# Edits to a minibinder against a Pseudomonas type VI secretion protein

The target was a type VI secretion protein from Pseudomonas.

Target sequence: MNRMSAWLLSLTAVCSAAQATSAVDAARQSLKNYGLAHCLAERFTEPSAMRQDVGHALGMYGVLGAGRYDVQQNEDTLEILHNPYTATTDYVAQAYEQASGSSKYSRDKVVLHACLEVYNSRAFDEFIQTQDRYIRPDG

Starting minibinder sequence: DESLGLSESVRKILKSFLKDIRKNRKKYSKYSFFSFIGFDDDEDDEEILLRILRELSEFLYYDYEELKNMVKDPRNARRILSNLKDILEFYASQ

The two are predicted to dock like this:
Amino acid sequence: MNRMSAWLLSLTAVCSAAQATSAVDAARQSLKNYGLAHCLAERFTEPSAMRQDVGHALGMYGVLGAGRYDVQQNEDTLEILHNPYTATTDYVAQAYEQASGSSKYSRDKVVLHACLEVYNSRAFDEFIQTQDRYIRPDG
Amino acid sequence: DESLGLSESVRKILKSFLKDIRKNRKKYSKYSFFSFIGFDDDEDDEEILLRILRELSEFLYYDYEELKNMVKDPRNARRILSNLKDILEFYASQ
Repeated sequence: MNRMSAWLLSLTAVCSAAQATSAVDAARQSLKNYGLAHCLAERFTEPSAMRQDVGHALGMYGVLGAGRYDVQQNEDTLEILHNPYTATTDYVAQAYEQASGSSKYSRDKVVLHACLEVYNSRAFDEFIQTQDRYIRPDG
Repeated sequence: DESLGLSESVRKILKSFLKDIRKNRKKYSKYSFFSFIGFDDDEDDEEILLRILRELSEFLYYDYEELKNMVKDPRNARRILSNLKDILEFYASQ
């Protein structure tokens, strides 16, 4: 009885903690994916099936995106005070300019590589965490 | 029932969004997928919103009734409309 109870309690606790962590991780991942989609969309500007698909991804992560982040707006003036999605795309645009993926012998970055370098960076993860206070508590 | 029963907060957010669209209509019309951009100035705001949500439903392959329910919450309305405007700005700037 005690060994079975200890195992069951351990499994229950792990599942509960994983679920709570998963909700925050899901929000952060959705915001990162929005940043990546915007990075690609901004730089693959010619009409193509890929550009269309990336544009739809912007809508899926920014409009649907589990509804995880709040946009802060002045209720009287209706000025947007903070938008975590726009803050993320601004961060990515600046980080993209500093990303490796070009050399002094090449005038152009490899867009996908540079966008992924930003996406996979620890600095980007740290930036995403600065938006945590805008995550809705329960969706 | 097509009536949304929008709160005053959501109505203000919507009015501000539509004002921005109207101001930038020529710029946003470059992408014809979103026909709501051509709304008439005397058209009811809530009717325009329902059209926006139908077009988003098609664009996102997402349930229209769920979008209607989401938009009743001012926090969702801010996100949905703000990010839709950013998508329009993005395509207009290309």

All structures and effects on binding described here were inferred by computation, and none was observed experimentally.

## Binder helices 2 and 4

The first candidate changed leucine 50 to phenylalanine in binder helix 2, where the leucine had no stable contact with the target. The edit was predicted to be neutral and was not kept. The larger ring did not reach the target either.

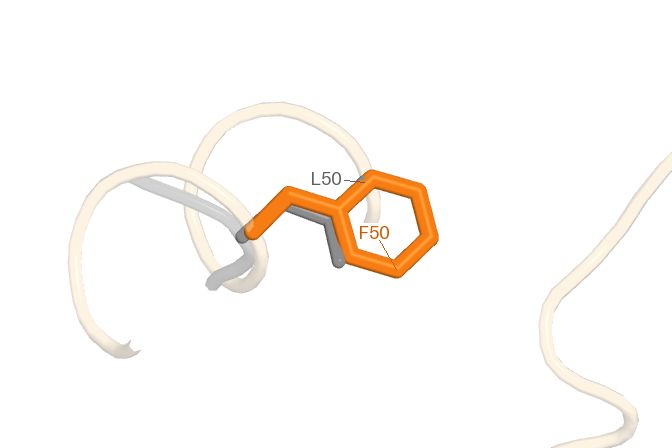
Leucine 50 to phenylalanine, with the old side chain gray, the new one orange, and no target residue (blue in other close-ups) near enough to draw. The close-ups each come from a single predicted structure, whose polar contacts are dashed; only those that persist from model to model count as bonds in the text.

The next candidate made four edits in helix 4: asparagine 76 to aspartate, arginine 78 to tyrosine, arginine 79 to tyrosine and tyrosine 91 to methionine. Asn76 had hydrogen-bonded to target Arg136, and Arg78 had formed a salt bridge with target Glu75. Arg79 had hydrogen-bonded to the backbone of target Val63, while Tyr91 lay against target Gly55. The set was predicted to weaken binding greatly, and no reliable complex emerged. Tyrosine lacks arginine's charge and flexibility, which may have mattered, but no single edit could be blamed.

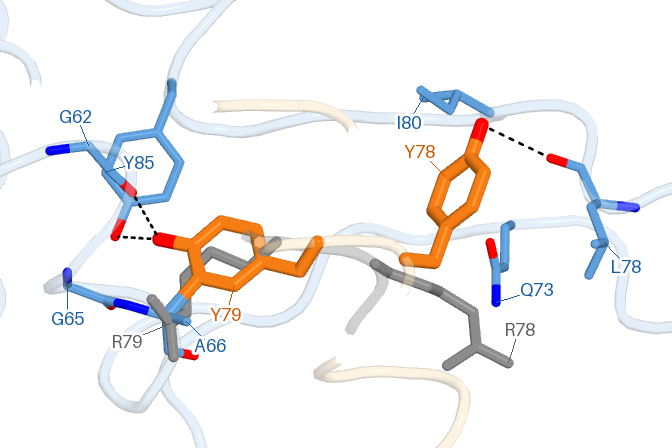
Arginines 78 and 79 to tyrosine, with target Gly62, Gln73, Leu78 and Tyr85.

Phenylalanine 59 to isoleucine, arginine 79 to glutamate, isoleucine 80 to valine and phenylalanine 90 to tryptophan came next. On the target, Phe59 had covered Gly55 and His56, Arg79 and Ile80 had met Val63, and Phe90 had nestled among Ala41, Arg51 and Leu58. This candidate ranked far worse. Ile59 retained only target His56, Glu79 hydrogen-bonded to target Tyr85 and the Gly67 backbone, Val80 grazed target Ala66, and Trp90 moved toward target His38 and Glu42. The binder appeared to have shifted, with the new contacts compensating poorly for the old.

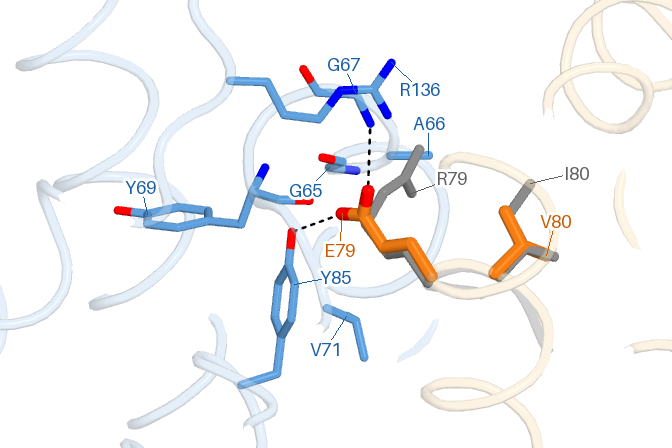
Arginine 79 to glutamate and isoleucine 80 to valine, with target Ala66, Gly67, Val71 and Tyr85.

Another candidate combined lysine 12 to glutamine, isoleucine 80 to leucine, asparagine 83 to arginine and phenylalanine 90 to leucine. Lys12, in helix 1, had rested on target Leu78, while Ile80 and Phe90 made the contacts just described. Binder Asn83 had hydrogen-bonded to the target's Gly62 backbone and to the target's own Asn83. The combination was computed to be highly unfavorable, and its placement was uncertain. Arginine may have been too long for the asparagine's site, or leucine too small for the ring's.

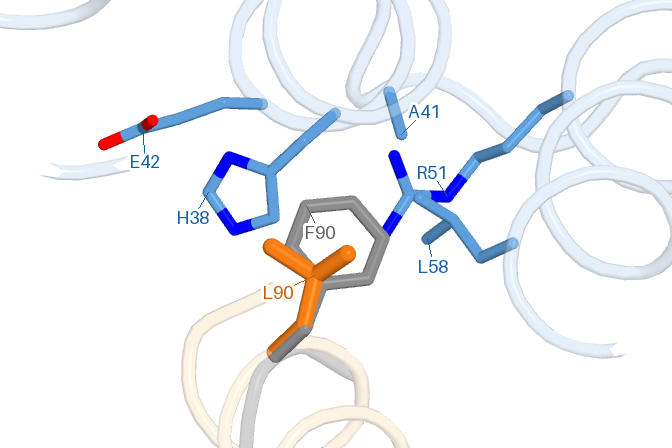
Phenylalanine 90 to leucine, laid onto the earlier design's pose, with target Ala41, Arg51 and Leu58.

## The target's Val63 helix and adjoining loops

Isoleucine 13 to phenylalanine, leucine 60 to isoleucine, leucine 67 to glutamate and arginine 75 to histidine were tried together. Ile13 and Leu67 had only brushed target Gln73 and Leu64, respectively. Leu60 had fitted against target Gly59, Met60, Val63 and Leu64, and Arg75 had paired with target Asp70. The prediction was strongly deleterious, with no dependable binding geometry. Isoleucine's branch near the backbone could have spoiled the fit at position 60, and Glu67 would have brought charge to a nonpolar patch.

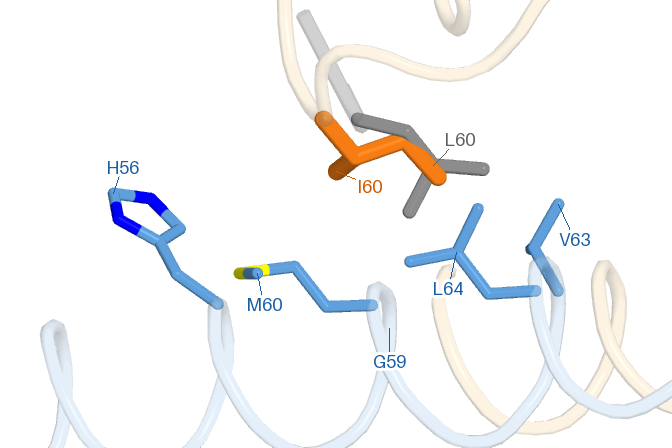
Leucine 60 to isoleucine, with target Gly59, Met60, Val63 and Leu64.

The following candidate changed arginine 75 to methionine, arginine 78 to histidine, aspartate 86 to alanine and isoleucine 87 to phenylalanine. The arginines had formed salt bridges with target Asp70 and Glu75, Asp86 had hydrogen-bonded to target Thr86, and Ile87 had touched target Leu58. It ranked far below the working design and could not be placed reliably. Losing both ion pairs at once, or crowding at position 87, may have been responsible.

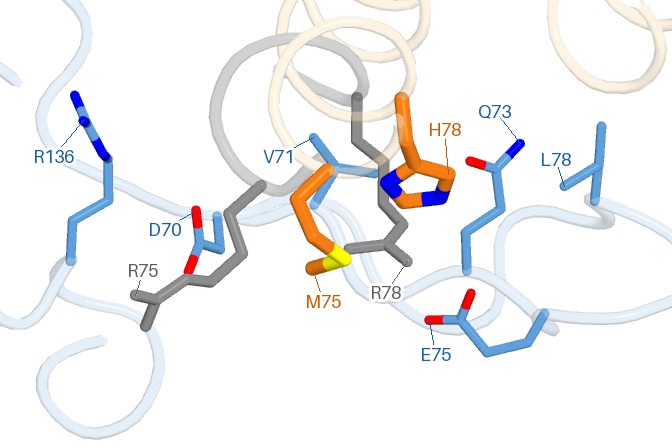
Arginine 78 to histidine and arginine 75 to methionine, with target Asp70, Val71, Gln73, Glu75 and Arg136.

## The Gly55 surface and the binder's periphery

Phenylalanine 33 to lysine, leucine 50 to phenylalanine, serine 82 to alanine and tyrosine 91 to phenylalanine formed the next set. Loop residue Phe33 and Leu50 had no lasting target contact, Ser82 had skimmed target Val71, Ile80 and Asn83, and Tyr91 had covered target Gly55. These edits were predicted to strengthen binding, and all four entered the working design. Phe91 still covered Gly55, Ala82 remained marginal, and Lys33 and Phe50 made no steady contact, so the interface offered little explanation. Alanine's preference for helices may have helped. The edit at position 50 had been neutral alone.

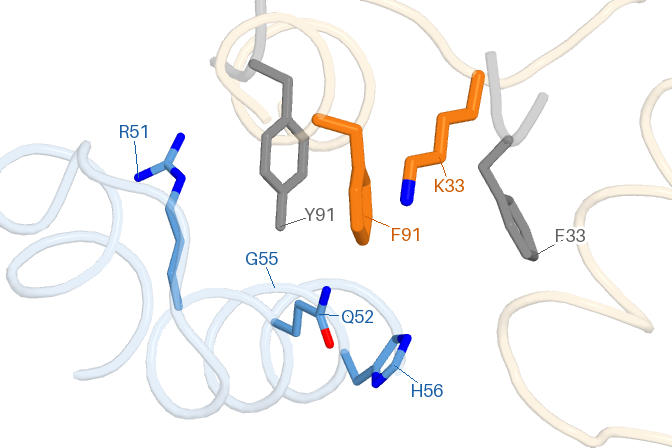
Tyrosine 91 to phenylalanine and phenylalanine 33 to lysine, with target Arg51, Gln52, Gly55 and His56.

## The Asp70 and Arg136 patch and outlying positions

The next candidate carried isoleucine 13 to valine, serine 16 to lysine, aspartate 73 to glutamate and arginine 75 to isoleucine. Ile13 had grazed target Gln73, Ser16 had touched target Leu78, and Asp73 had formed a salt bridge with target Arg136. Arg75 lay against target Asp70 and Arg136, close to the latter's positive charge. The set was computed to be unfavorable. Each new residue kept its predecessor's partners, although binder Arg78 lost a hydrogen bond to target Gln73 and exchanged packing on Val71 for a bond to its backbone. These small shifts did not clearly explain the result.

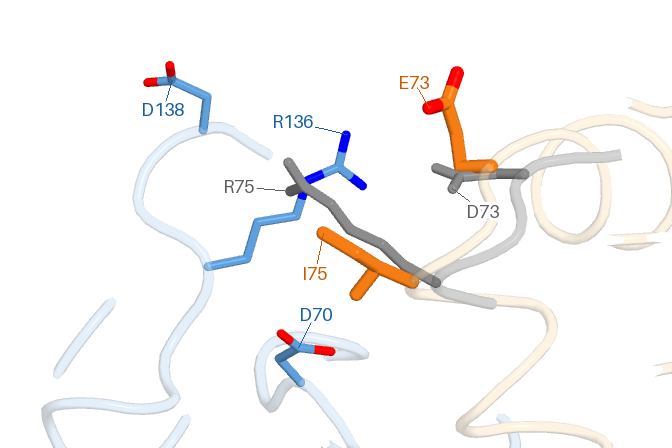
Arginine 75 to isoleucine and aspartate 73 to glutamate, with target Asp70, Arg136 and Asp138.

Glutamate 89 to aspartate shortened a helix 4 side chain that had no persistent target partner. The ranking was essentially unchanged, and the edit was dropped. Aspartate preserved the charge and likewise stayed clear of the target.

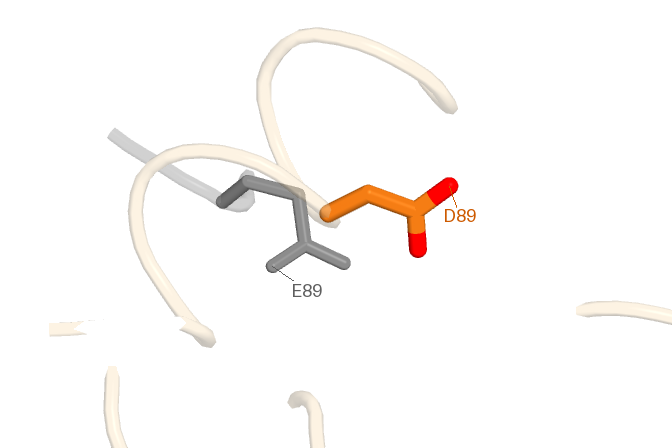
Glutamate 89 to aspartate, with no target residue close enough to draw.

Arginine 75 to tryptophan was then tested alone, replacing the side chain that lay between target Asp70 and Arg136. The edit was predicted to be beneficial and joined the working design. Trp75 rested against Arg136, and binder Arg78 gained a salt bridge with Asp70. Binder Phe59 also picked up contact with target Gly55, although Asn76 lost its hydrogen bond to Arg136 and Arg79 approached the like charge of target Arg68. A neutral ring plausibly suited Arg136 better than another positive charge, with Arg78 now serving Asp70.

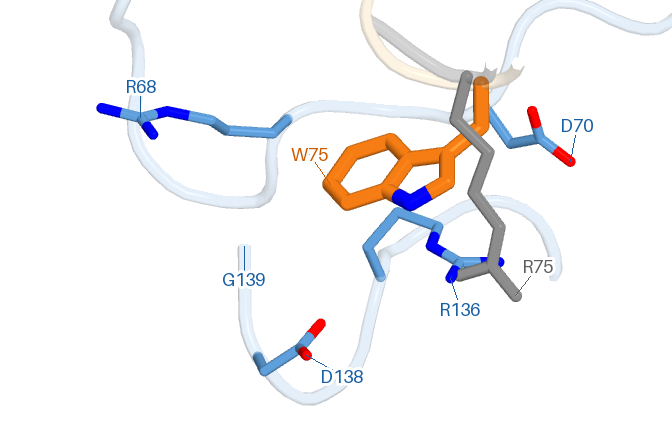
Arginine 75 to tryptophan, with target Arg68, Asp70 and Arg136.

Glutamate 89 to aspartate was tried again in this background, where the glutamate still lacked a target partner. It was again predicted to be neutral and was not adopted. The shorter acid gained no contact.

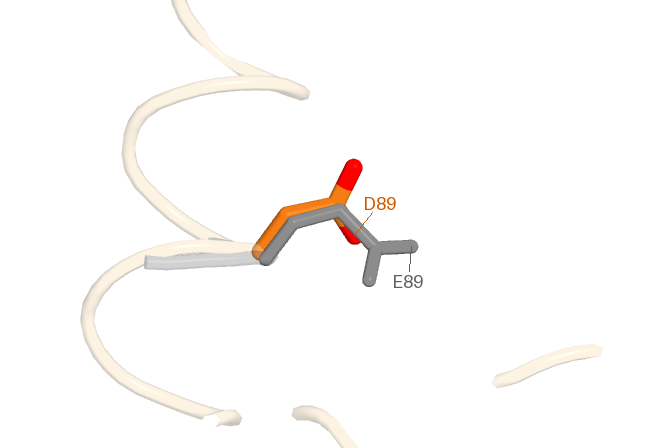
Glutamate 89 to aspartate in the Trp75 background, with no target residue within drawing range.

Aspartate 1 to serine removed a charge from the binder's N-terminal loop, which had not engaged the target. This candidate ranked about level with the working design, which stood. Ser1 was equally uninvolved in the interface.

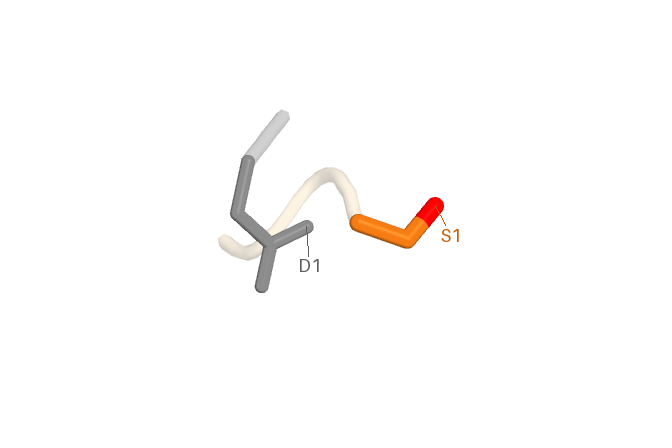
Aspartate 1 to serine, with no target residue near enough to show.

Asparagine 69 to lysine added a charge in helix 3, at a position without steady target contact. Predicted binding hardly moved, and the edit was set aside. The lysine found no partner.

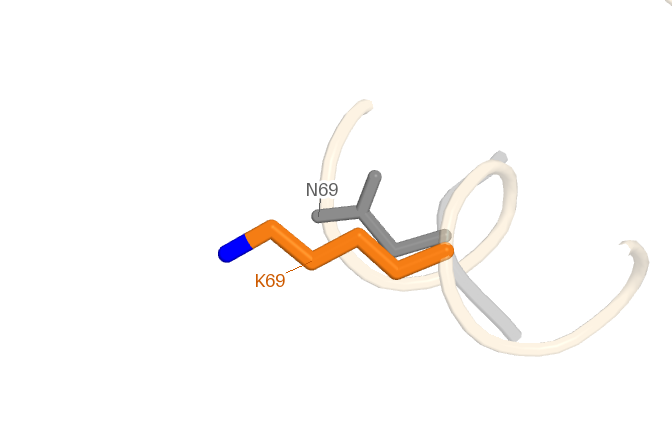
Asparagine 69 to lysine, with no target residue close enough to appear.

## Contacts along the target's helices and the Val71 loop

The next edits were phenylalanine 59 to glutamine, leucine 67 to glycine, arginine 78 to valine and arginine 79 to methionine. Phe59 had covered target Gly55 and His56, and Leu67 had brushed target Val63. Arg78 had paired with target Asp70 and bonded to the Val71 backbone, while Arg79 bonded to the Val63 backbone and leaned on Tyr85. Binding was predicted to weaken sharply, and no trustworthy arrangement was found. Valine and methionine could not supply those polar interactions, and glycine may have loosened helix 3.

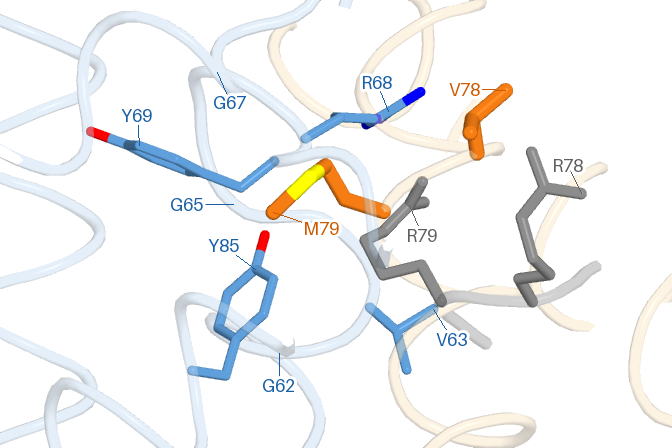
Arginine 79 to methionine and arginine 78 to valine, laid onto the earlier design's pose, with target Val63, Arg68 and Tyr85.

Serine 16 to histidine, alanine 82 to arginine, phenylalanine 90 to tyrosine and serine 93 to glycine followed. On the target, Ser16 had touched Leu78, Ala82 and Ser93 had skimmed Asn83 and Arg51, respectively, and Phe90 had sat among Ala41, Arg51, Gly55 and Leu58. The candidate ranked worse. Tyr90 kept these neighbors, reached target Val54 and added a hydrogen bond to the Arg51 backbone, and the other new residues kept their partners. However, the hydrogen bond between binder Asn83 and target Asn83 disappeared. That loss, or glycine's poor support for a helix, may have outweighed the additions.

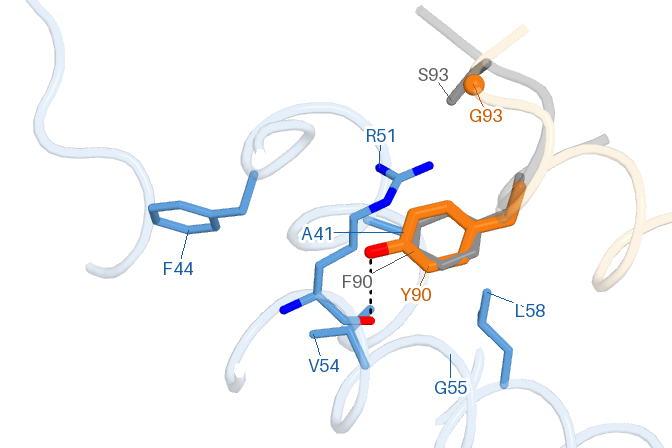
Phenylalanine 90 to tyrosine and serine 93 to glycine, with target Ala41, Arg51, Val54 and Leu58.

A further candidate changed glutamate 47 to lysine, asparagine 69 to lysine, tryptophan 75 to serine and aspartate 86 to serine. Glu47 and Asn69 had no stable target partner, Trp75 had rested on target Arg136, and Asp86 had lightly touched target Tyr34 and Thr86. The set was computed to be favorable and became the working design. Ser75 hydrogen-bonded to both target Asp70 and Arg136, while Ser86 grazed Tyr34, the lysines made no steady contact, and binder Ile87 lost touch with target Leu58. A hydroxyl can donate to an acid and accept from an arginine, which could explain the gain, but the serine was never tested alone.

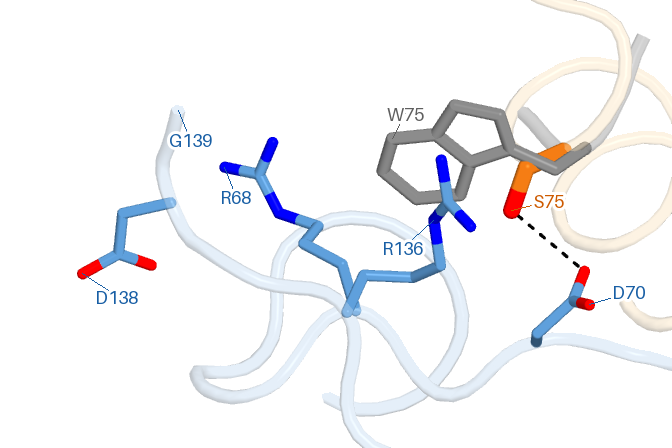
Tryptophan 75 to serine, with target Arg68, Asp70 and Arg136.

Phenylalanine 59 to arginine, leucine 60 to arginine, arginine 78 to tyrosine and serine 86 to arginine were introduced together. Phe59 and Leu60 had covered the target helix from Gly55 to Leu64, Arg78 had paired with target Asp70, and Ser86 had grazed target Tyr34. The edits were predicted to be severely deleterious, left the binder's position unresolved and were discarded. They probably forced charge onto a largely nonpolar surface while removing it from a salt bridge.

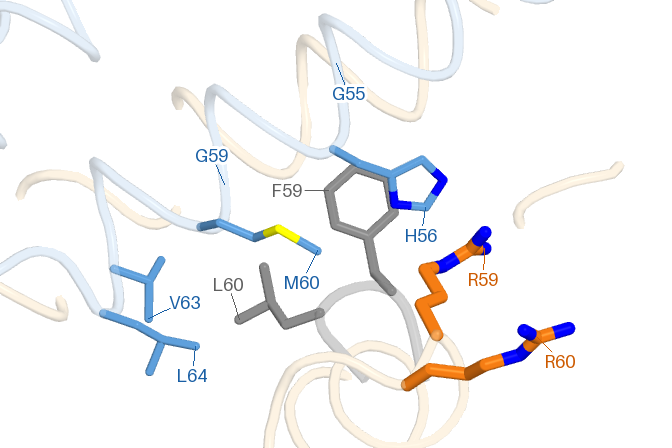
Leucine 60 and phenylalanine 59 to arginine, laid onto the earlier design's pose, with target Gly55, His56, Met60, Val63 and Leu64.

## The complete interface

The best design ranked far better than the start and had a confidently predicted interface. It carried Lys33, Lys47, Phe50, Lys69, Ser75, Ala82, Ser86 and Phe91. In this model, Lys33 also hydrogen-bonded to target His56, and Ile87 lay against target Gly59.

Final minibinder sequence: DESLGLSESVRKILKSFLKDIRKNRKKYSKYSKFSFIGFDDDEDDEKILFRILRELSEFLYYDYEELKKMVKDPSNARRILANLKSILEFFASQ

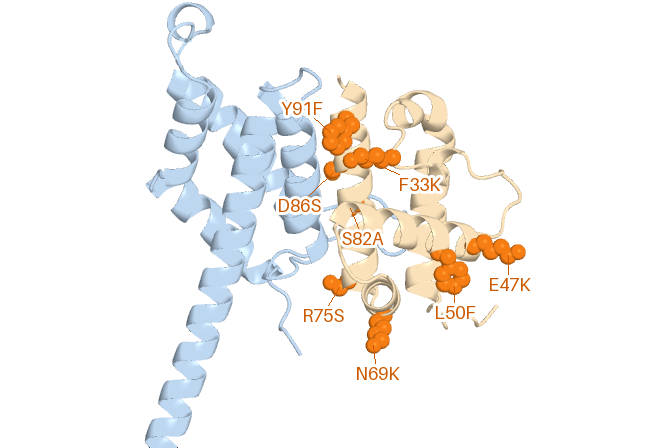
The final complex, with the target pale blue, the binder pale orange, and side chains that differ from the start as orange spheres.

The predictions favored nonpolar cover for the target helix spanning Gly55 to Leu64, whose glycines left room for a close approach. Binder Phe59, Leu60, Ile87 and Phe91 supplied it, aided by Tyr61 and Tyr62, while Phe90 filled the site among target Ala41, Arg51 and Leu58.

The neighboring polar surface favored Arg78 for target Asp70 and the Val71 backbone, Arg79 for the Val63 backbone and Tyr85, and Asn83 for the Gly62 backbone and the target's Asn83. At position 75, beside target Arg136, the preferred designs had tryptophan or a small hydrogen-bonding serine. Removing the charge there was no guarantee, since histidine, methionine and isoleucine appeared only in poorer combinations.

The predictions argued against putting charge on the nonpolar patch or replacing Phe59, Leu60, Arg78, Arg79, Asn83 or Phe90, although all such changes came in groups and their individual costs remained unknown. Lone edits away from the interface offered no computed gain.